The surface that the binder covered was a patch where a helix lay beside a short strand and an adjoining loop, with hydrophobic side chains bordered by acidic ones. It belonged to a MoaD/ThiS family protein from Thermodesulfobacteriota, and the binder was a nanobody.

Target sequence: MKIRTHAPLDKIMGPAKELTFQTPIPLSDLLRFLMEETPELKPYAGFRPGDVQPYGLLVWRGGKLLTLSDVVNPMDELEMIPMVAGG

Starting nanobody: QVQLVESGGGLVQTGDSLRLSCAASGRTSSLIYMGWFRQAPGKERELVAAINLRVGVTYYADFAKGRFTISRDNAKNMLYLRMSSLKPEDTAVYYCAARDYPGPADYEEEYDYWGQGTQVTVSS

Computed backbone of the complex, before any changes:
Amino acid sequence: MKIRTHAPLDKIMGPAKELTFQTPIPLSDLLRFLMEETPELKPYAGFRPGDVQPYGLLVWRGGKLLTLSDVVNPMDELEMIPMVAGG
Amino acid sequence: QVQLVESGGGLVQTGDSLRLSCAASGRTSSLIYMGWFRQAPGKERELVAAINLRVGVTYYADFAKGRFTISRDNAKNMLYLRMSSLKPEDTAVYYCAARDYPGPADYEEEYDYWGQGTQVTVSS
Repeated sequence: MKIRTHAPLDKIMGPAKELTFQTPIPLSDLLRFLMEETPELKPYAGFRPGDVQPYGLLVWRGGKLLTLSDVVNPMDELEMIPMVAGG
Repeated sequence: QVQLVESGGGLVQTGDSLRLSCAASGRTSSLIYMGWFRQAPGKERELVAAINLRVGVTYYADFAKGRFTISRDNAKNMLYLRMSSLKPEDTAVYYCAARDYPGPADYEEEYDYWGQGTQVTVSS
């Protein structure tokens, strides 16, 4: 999996991240893993049980906005865009 | 606690393949990472590969990339290391290791549970 990030996420987790895994997982599980490894992501990638979207992050796959319950695949290329509402 | 038992080591020739196995028992549901470390005579123990048990993200040392594959069977509590294109420099004792918290996968001091090791010897 390849993840491209946008500012300020590029300073938090790098402009790109490559992950190797074997089986598809929910987006929620991917974000929990990223937050456990990089706690500074929590303001962006955090969510509560039952949420459809994380608090401050848009995750795109091939021009589609993913929800937390969407499954991501090992060969997916994702784009992570911080939500800039109100700045 | 957690017990780890390695198997599958032995004497092989350069270019051979070998699969190591690690059986985990005890309180395995709390584990976050499992990995393989190796120690050659006179050298420090080093990471070979590790896997995050919740999401299956894998990590490899540079020497292992393209030659070694870590995998896990969650139903059997087994960890595997498939080694191919083996070289004399791969000769070492291989250790299975586990830990129950997140963090950098390659820091051996962060792994609390260790097997006794299995010898791999690669002859020229």

Every structure here was computed, and every verdict on binding was a prediction drawn from a modelled interface, not a measurement. Residues are numbered sequentially along each chain, without an antibody scheme.

The target's helix supplied Asp29, Phe33, Glu36 and Glu37, its strand Leu19, and its loop Thr20, Phe21, Gln22 and Ile25. From the nanobody's CDR2 loop, Asn52, Val55 and Val57 gathered around target Phe33, Arg54 formed a salt bridge with target Glu36, and Thr58 hydrogen-bonded to target Thr20. Tyr33 in CDR1 hydrogen-bonded to target Glu37, and Pro102 in CDR3 rested against target Glu36. Each design was built from and compared with the reference, meaning the best design so far, initially this starting nanobody.

With p.Asn52Leu + p.Tyr59Asn, predicted affinity fell sharply. Binder Asn52 had rested against target Phe33, while Tyr59, also in CDR2, had grazed target Phe33 and Glu37. The design could not be placed reliably on the target, so its new contacts were unknown. A bulkier side chain at 52, the loss of the ring at 59, or both may have spoiled the fit against the helix.

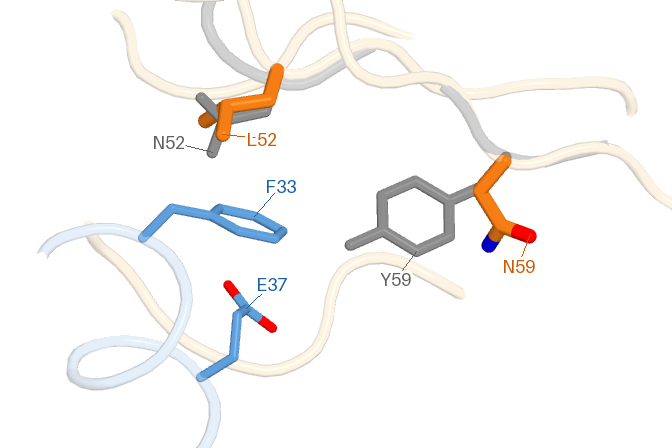
The changes p.Asn52Leu + p.Tyr59Asn overlaid on the reference pose near target Phe33 and Glu37, with old side chains gray, new ones orange and target residues blue. Each close-up shows one of several predicted models, with close polar atoms joined by dashes; the description keeps to bonds found in a majority of the models.

The pair p.Gly56Trp + p.Tyr59Asp also brought a large fall in predicted affinity. Binder Gly56 had lain lightly against target Thr20, Phe21 and Gln22, where tryptophan may have been too large. Aspartate at binder position 59 would have put a negative charge near target Glu37. With no dependable model of the complex, both explanations remained conjecture.

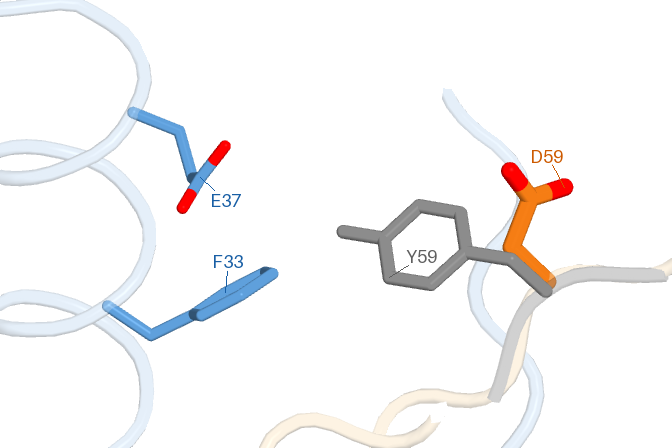
The change p.Tyr59Asp overlaid on the reference pose, with target Phe33 and Glu37.

With p.Val57Ile + p.Pro104Lys, predicted affinity rose. Binder Ile57 kept valine's contacts with target Phe21 and Phe33 and also reached Leu19, suggesting that its extra carbon filled hydrophobic space. In CDR3, Lys104 lay against target Glu37, which proline had only brushed, and offered a complementary charge. Elsewhere, binder Tyr59 settled against target Phe33 and hydrogen-bonded to Glu37, binder Tyr33 lost its bond to that glutamate, and binder Val55 drew away from target Asp29. Neither change could be credited alone, and both entered the new reference.

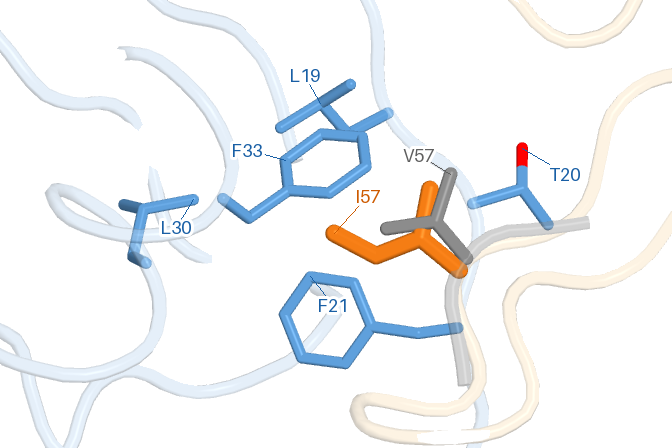
The change p.Val57Ile among target Leu19, Thr20, Phe21, Leu30 and Phe33.

Next came p.Tyr33Ser + p.Gly103Tyr, and predicted affinity fell steeply. Both binder residues had been marginal contacts, Tyr33 near target Phe33 and Glu37, and Gly103 near target Glu36 and Glu37. No reliable binding geometry emerged. Light contact need not mean spare room, and a tyrosine in place of glycine could have crowded the helix or reshaped CDR3.

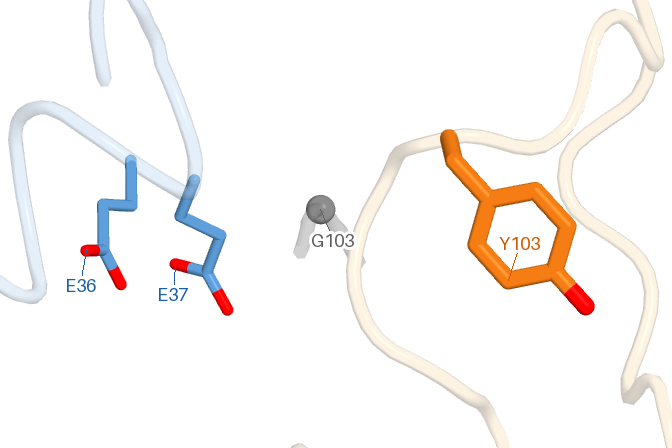
The change p.Gly103Tyr superimposed on the reference pose beside target Glu36 and Glu37.

The design carrying p.Thr58Asp + p.Tyr59Pro fell far below the reference in predicted affinity. Binder Thr58 had hydrogen-bonded to the backbone of target Thr20, partly through its own backbone, and Tyr59 had engaged target Phe33 and Glu37. The new complex was too uncertain to read. Proline removed the ring and restricted the main chain, which might have disturbed the backbone pairing next door.

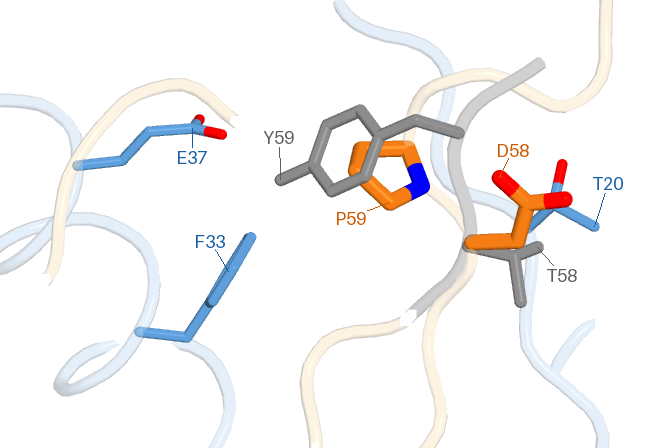
The changes p.Thr58Asp + p.Tyr59Pro on the reference pose, with target Thr20, Phe33 and Glu37.

For p.Ile57Pro + p.Tyr59Leu, the fall in predicted affinity was again large. No convincing placement was found, but the old contacts suggested reasons. Proline was unlikely to span target Leu19, Phe21 and Phe33 as binder Ile57 had, and leucine's side chain could not replace the hydrogen bond from binder Tyr59 to target Glu37.

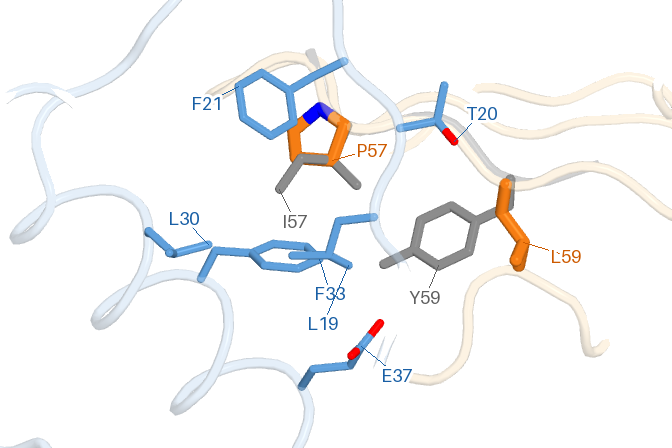
The changes p.Ile57Pro + p.Tyr59Leu on the reference pose, near target Leu19, Phe21, Phe33 and Glu37.

After p.Ser29Asp + p.Glu110Asp, predicted affinity stayed about level. Neither binder position, 29 in CDR1 or 110 in CDR3, had a lasting contact with the target before or after, which probably explained their tolerance. Binder Val55 regained its contact with the target's Asp29, without evident benefit. The design was not kept.

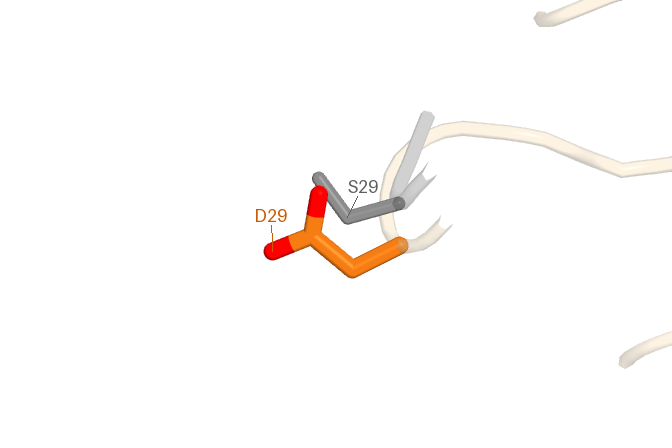
The binder change p.Ser29Asp, with no target residue near enough to draw.

The combination p.Tyr59His + p.Glu110Asp gave a rise in predicted affinity and became the reference. Binder His59 only skimmed target Phe33 and Glu37, giving up tyrosine's packing and hydrogen bond. Binder Asp110 stayed clear of the target, and Val55 again met target Asp29. Because p.Glu110Asp had just appeared in a neutral design, histidine was the likelier contributor, though it was not tested alone. The contacts did not explain the gain.

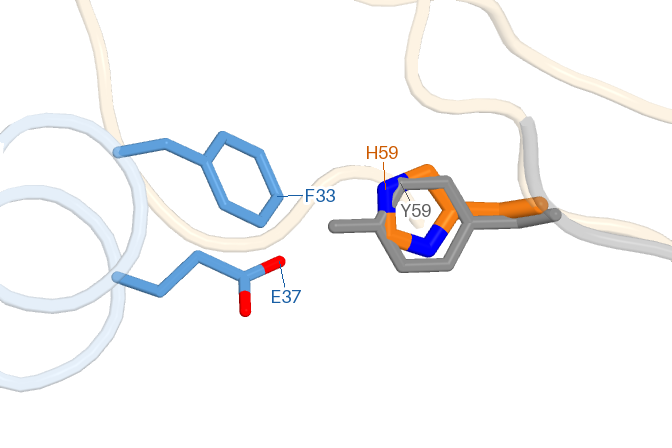
The change p.Tyr59His beside target Phe33 and Glu37.

With p.Ile57Val + p.His59Tyr, predicted affinity fell. Both changes restored starting residues. Binder Val57 still touched target Phe21 and Phe33 but no longer reached Leu19, while Tyr59 recovered its hydrogen bond to target Glu37. Lost hydrophobic contact was a plausible cost, and the bond may have offered little in return, since polar groups must give up water to pair with each other.

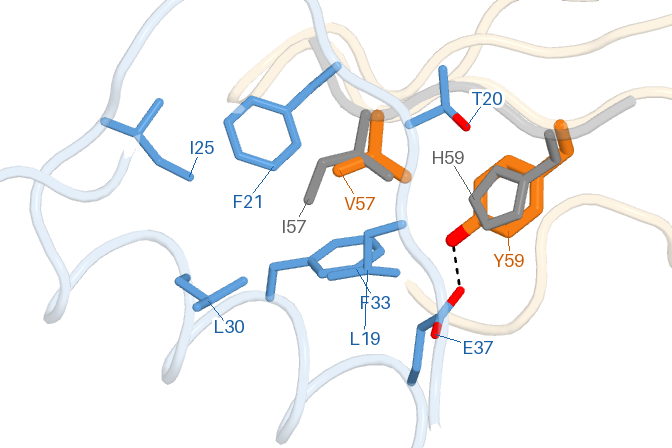
The changes p.Ile57Val + p.His59Tyr with target Leu19, Phe21, Phe33 and Glu37.

The changes p.Gly56Thr + p.Ile57Val likewise led to a fall in predicted affinity. Where glycine had made only glancing contact, binder Thr56 leaned on target Gln22 and hydrogen-bonded to its backbone. Binder Val57, however, kept only target Phe33, losing Leu19 and Phe21. The added polar contact apparently did not make up for the thinner hydrophobic packing.

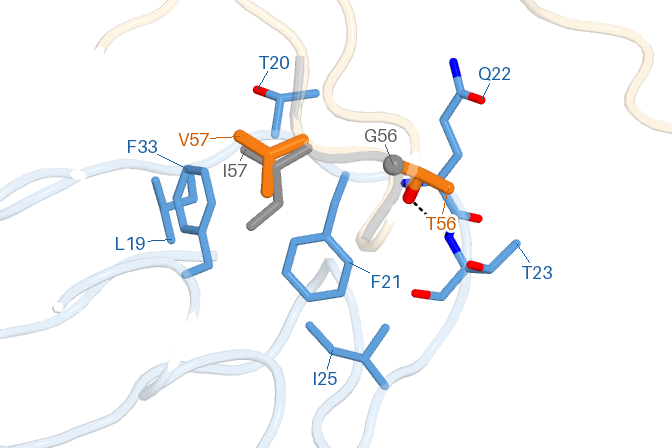
The changes p.Gly56Thr + p.Ile57Val near target Leu19, Phe21, Gln22 and Phe33.

Under p.Ile57Thr + p.Gly103Ala, predicted affinity fell a long way. Threonine is branched like isoleucine but shorter, and it would have brought a hydroxyl among target Leu19, Phe21 and Phe33. Alanine added a methyl where binder Gly103 had skirted target Glu36 and Glu37. Either could have mattered, and the nanobody's position was too uncertain to tell.

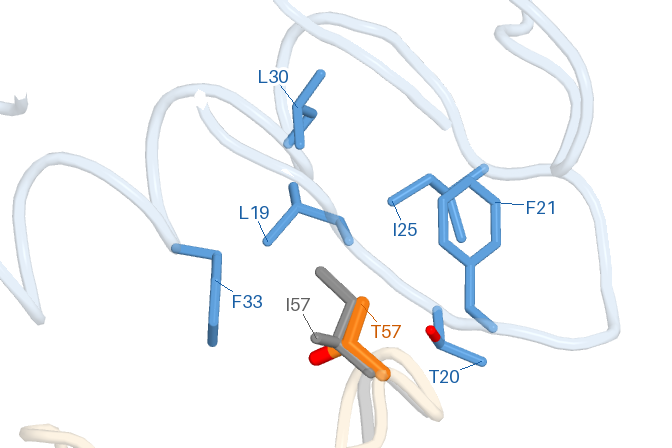
The change p.Ile57Thr overlaid on the reference pose among target Leu19, Phe21 and Phe33.

The design with p.Arg54Met + p.Val55Gly showed a steep fall in predicted affinity. Methionine lacked the charge that had paired binder Arg54 with target Glu36, and glycine lacked the side chain with which binder Val55 had covered target Ile25, Asp29 and Phe33. No trustworthy complex resulted, and the costs of lost charge and lost packing could not be separated.

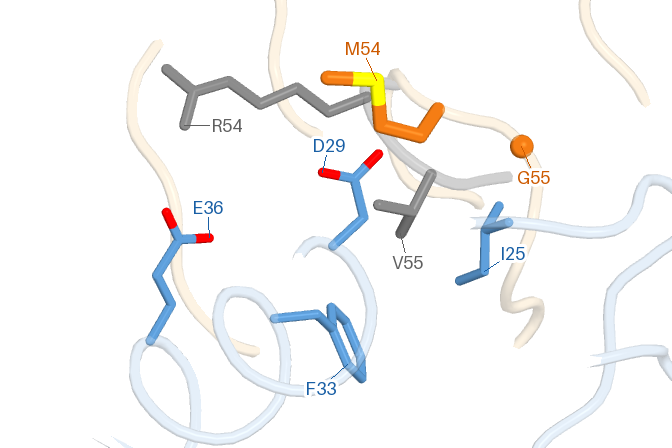
The changes p.Arg54Met + p.Val55Gly on the reference pose, with target Ile25, Asp29, Phe33 and Glu36.

When p.Ile57Gln + p.Lys104Tyr was tried, predicted affinity fell heavily. Glutamine would have presented a polar amide to the hydrophobic target residues around binder Ile57, and tyrosine removed the positive charge that binder Lys104 had held against target Glu37. Both were plausible penalties, although the bound arrangement remained unresolved.

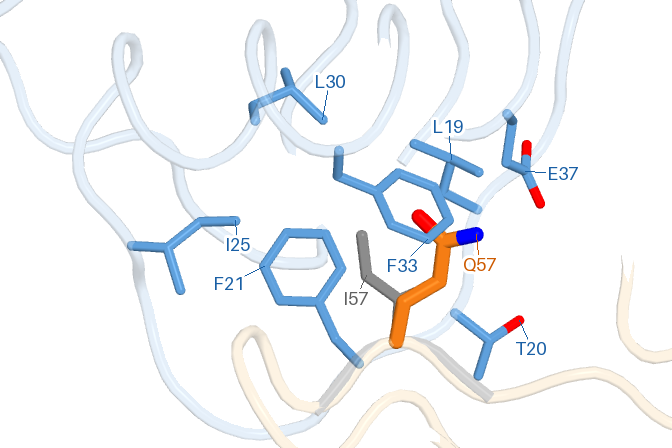
The change p.Ile57Gln superimposed on the reference pose near target Leu19, Phe21, Phe33 and Glu37.

The exchange p.Val55Ile + p.Ile57Val produced a large fall in predicted affinity. Binder Ile55 kept target Ile25 and Phe33 but lost Asp29, and binder Val57 once more fell short of target Leu19. The loop's composition was identical, with one carbon merely moved between positions. Where the hydrophobic bulk sat therefore seemed to matter more than its total.

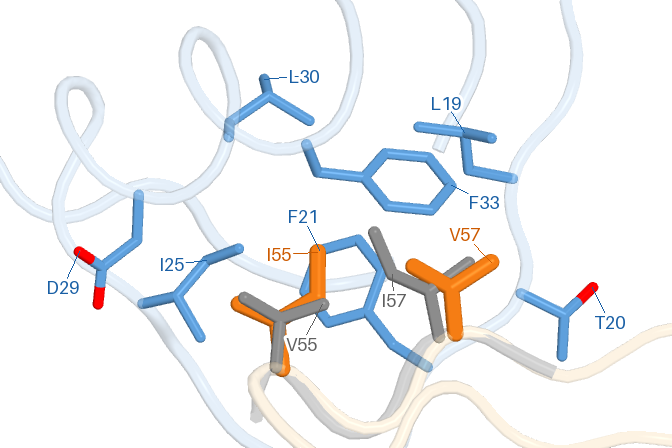
The changes p.Val55Ile + p.Ile57Val among target Leu19, Phe21, Ile25, Asp29 and Phe33.

With p.Ile57Ala + p.Tyr101Arg, predicted affinity fell sharply. Alanine was probably too short to bridge target Leu19, Phe21 and Phe33, though there was no reliable complex to confirm it. Binder Tyr101 had made no persistent target contact, but arginine there could still have altered the shape of CDR3.

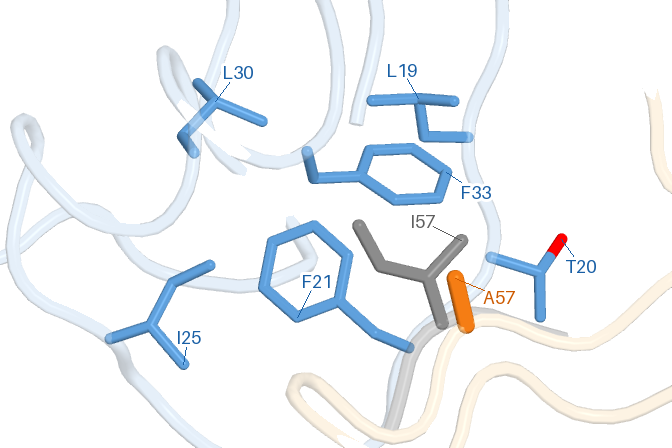
The change p.Ile57Ala with target Leu19, Phe21, Ile25, Leu30 and Phe33.

For p.Tyr33Arg + p.Thr58Arg, predicted affinity fell far below that of the reference. Binder Arg33 formed a salt bridge with target Glu37, which tyrosine had only brushed. Binder Arg58 kept the backbone pairing with target Thr20 and lay against Thr20 and Gln22, but lost threonine's additional hydrogen bond. These reasonable-looking contacts did not account for so large a loss.

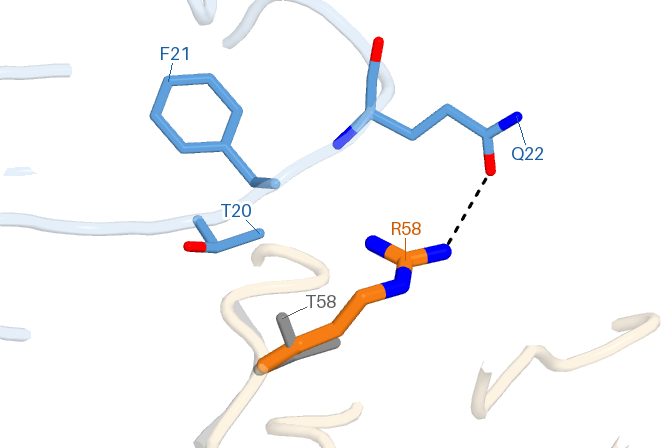
The change p.Thr58Arg beside target Thr20, Phe21 and Gln22.

With p.Ile32Val + p.Thr58Met, predicted affinity rose, and both changes passed into the reference. Binder Met58 preserved the backbone pairing with target Thr20 and traded threonine's additional hydrogen bond for packing against target Thr20 and Gln22. Arginine had made the same contacts in a design that fared badly, so methionine's lack of charge or the different accompanying changes may have made the difference. Binder position 32, in CDR1, stayed off the target with either side chain, though an indirect effect remained possible.

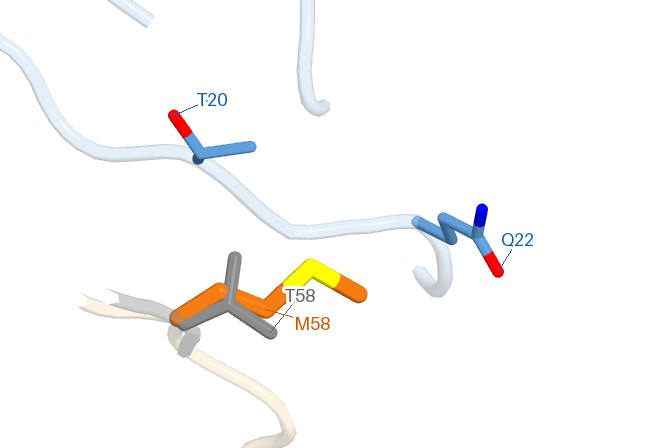
The change p.Thr58Met beside target Thr20 and Gln22.

After p.Met58Thr + p.His59Tyr, predicted affinity fell steeply. Binder Thr58 regained its additional hydrogen bond to target Thr20 but gave up the packing on Thr20 and Gln22, and binder Tyr59 again bonded to target Glu37. Restoring hydrogen bonds had once more failed to help. Since binder Val32 was present in both designs, the comparison supported Met58 and His59 as a pair.

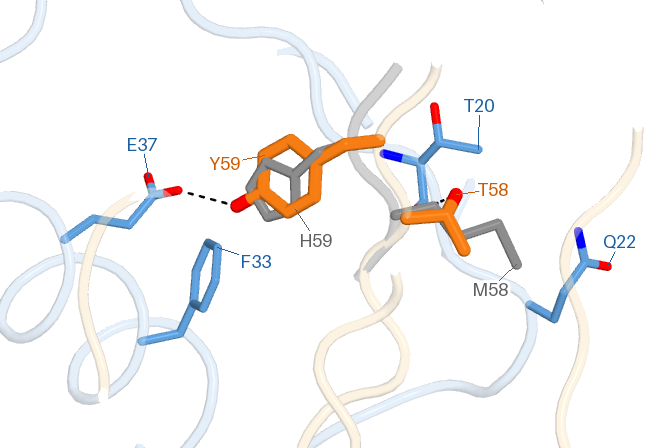
The changes p.Met58Thr + p.His59Tyr with target Thr20, Gln22, Phe33 and Glu37.

The pair p.Ile57Leu + p.His59Asn brought a large fall in predicted affinity. Leucine matches isoleucine in size but branches further from the backbone, and may have fitted less well among target Leu19, Phe21 and Phe33. Asparagine removed the ring that binder His59 had held near target Phe33 and Glu37. The complex could not be modelled with confidence, and neither change could be singled out.

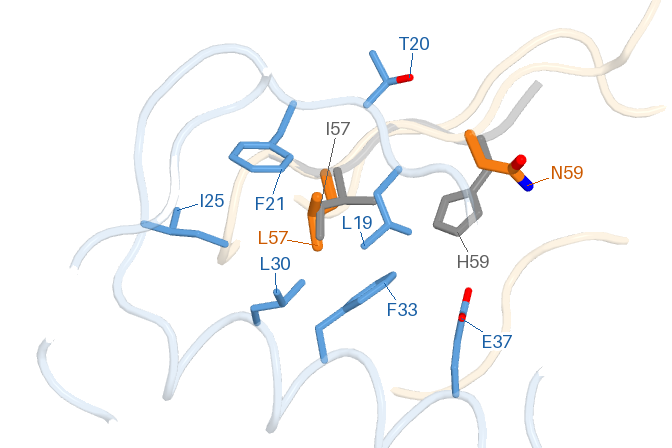
The changes p.Ile57Leu + p.His59Asn on the reference pose, near target Leu19, Phe21, Phe33 and Glu37.

The best design overall carried p.Ile32Val + p.Val57Ile + p.Thr58Met + p.Tyr59His + p.Pro104Lys + p.Glu110Asp. Its predicted affinity was far above that of the starting nanobody, and its interface was modelled with confidence.

Final nanobody: QVQLVESGGGLVQTGDSLRLSCAASGRTSSLVYMGWFRQAPGKERELVAAINLRVGIMHYADFAKGRFTISRDNAKNMLYLRMSSLKPEDTAVYYCAARDYPGKADYEEDYDYWGQGTQVTVSS

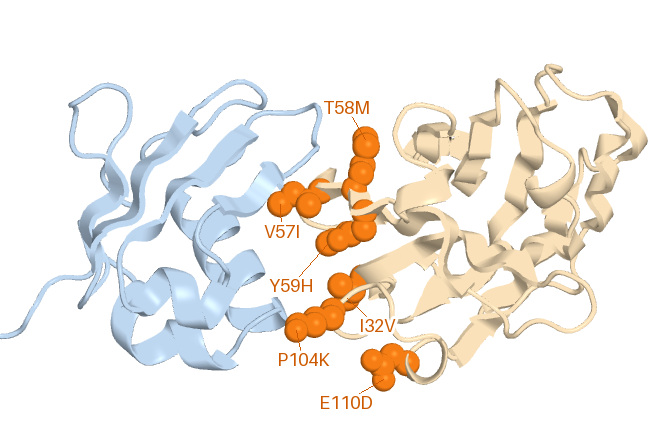
The whole final complex, with the target pale blue, the binder pale orange and side chains that differ from the start as orange spheres.

The predictions favored a binder whose CDR2 fitted closely over target Leu19, Phe21 and Phe33. Isoleucine was preferred at binder position 57, where it reached all of them. Every design that replaced it with a shorter, polar or differently shaped residue lost predicted affinity, although each also carried a second change. Binder Asn52 and Val55 completed the packing around target Phe33, with compact valine favored at 55 and glycine retained at 56. At binder position 58, the predictions favored backbone pairing with target Thr20 together with a flexible, uncharged methionine against Thr20 and Gln22. At 59 they favored histidine, despite its light contact.

Along the target's acidic edge, the favored binder set Pro102 against Glu36 and a positive Lys104 against Glu37. It also kept Arg54, although the earlier salt bridge was not among the final contacts. The predictions argued against designs with proline in CDR2, aspartate at binder positions 58 or 59, or a side chain in place of binder Gly103. They also gave no reason to trade close hydrophobic packing for extra hydrogen bonds.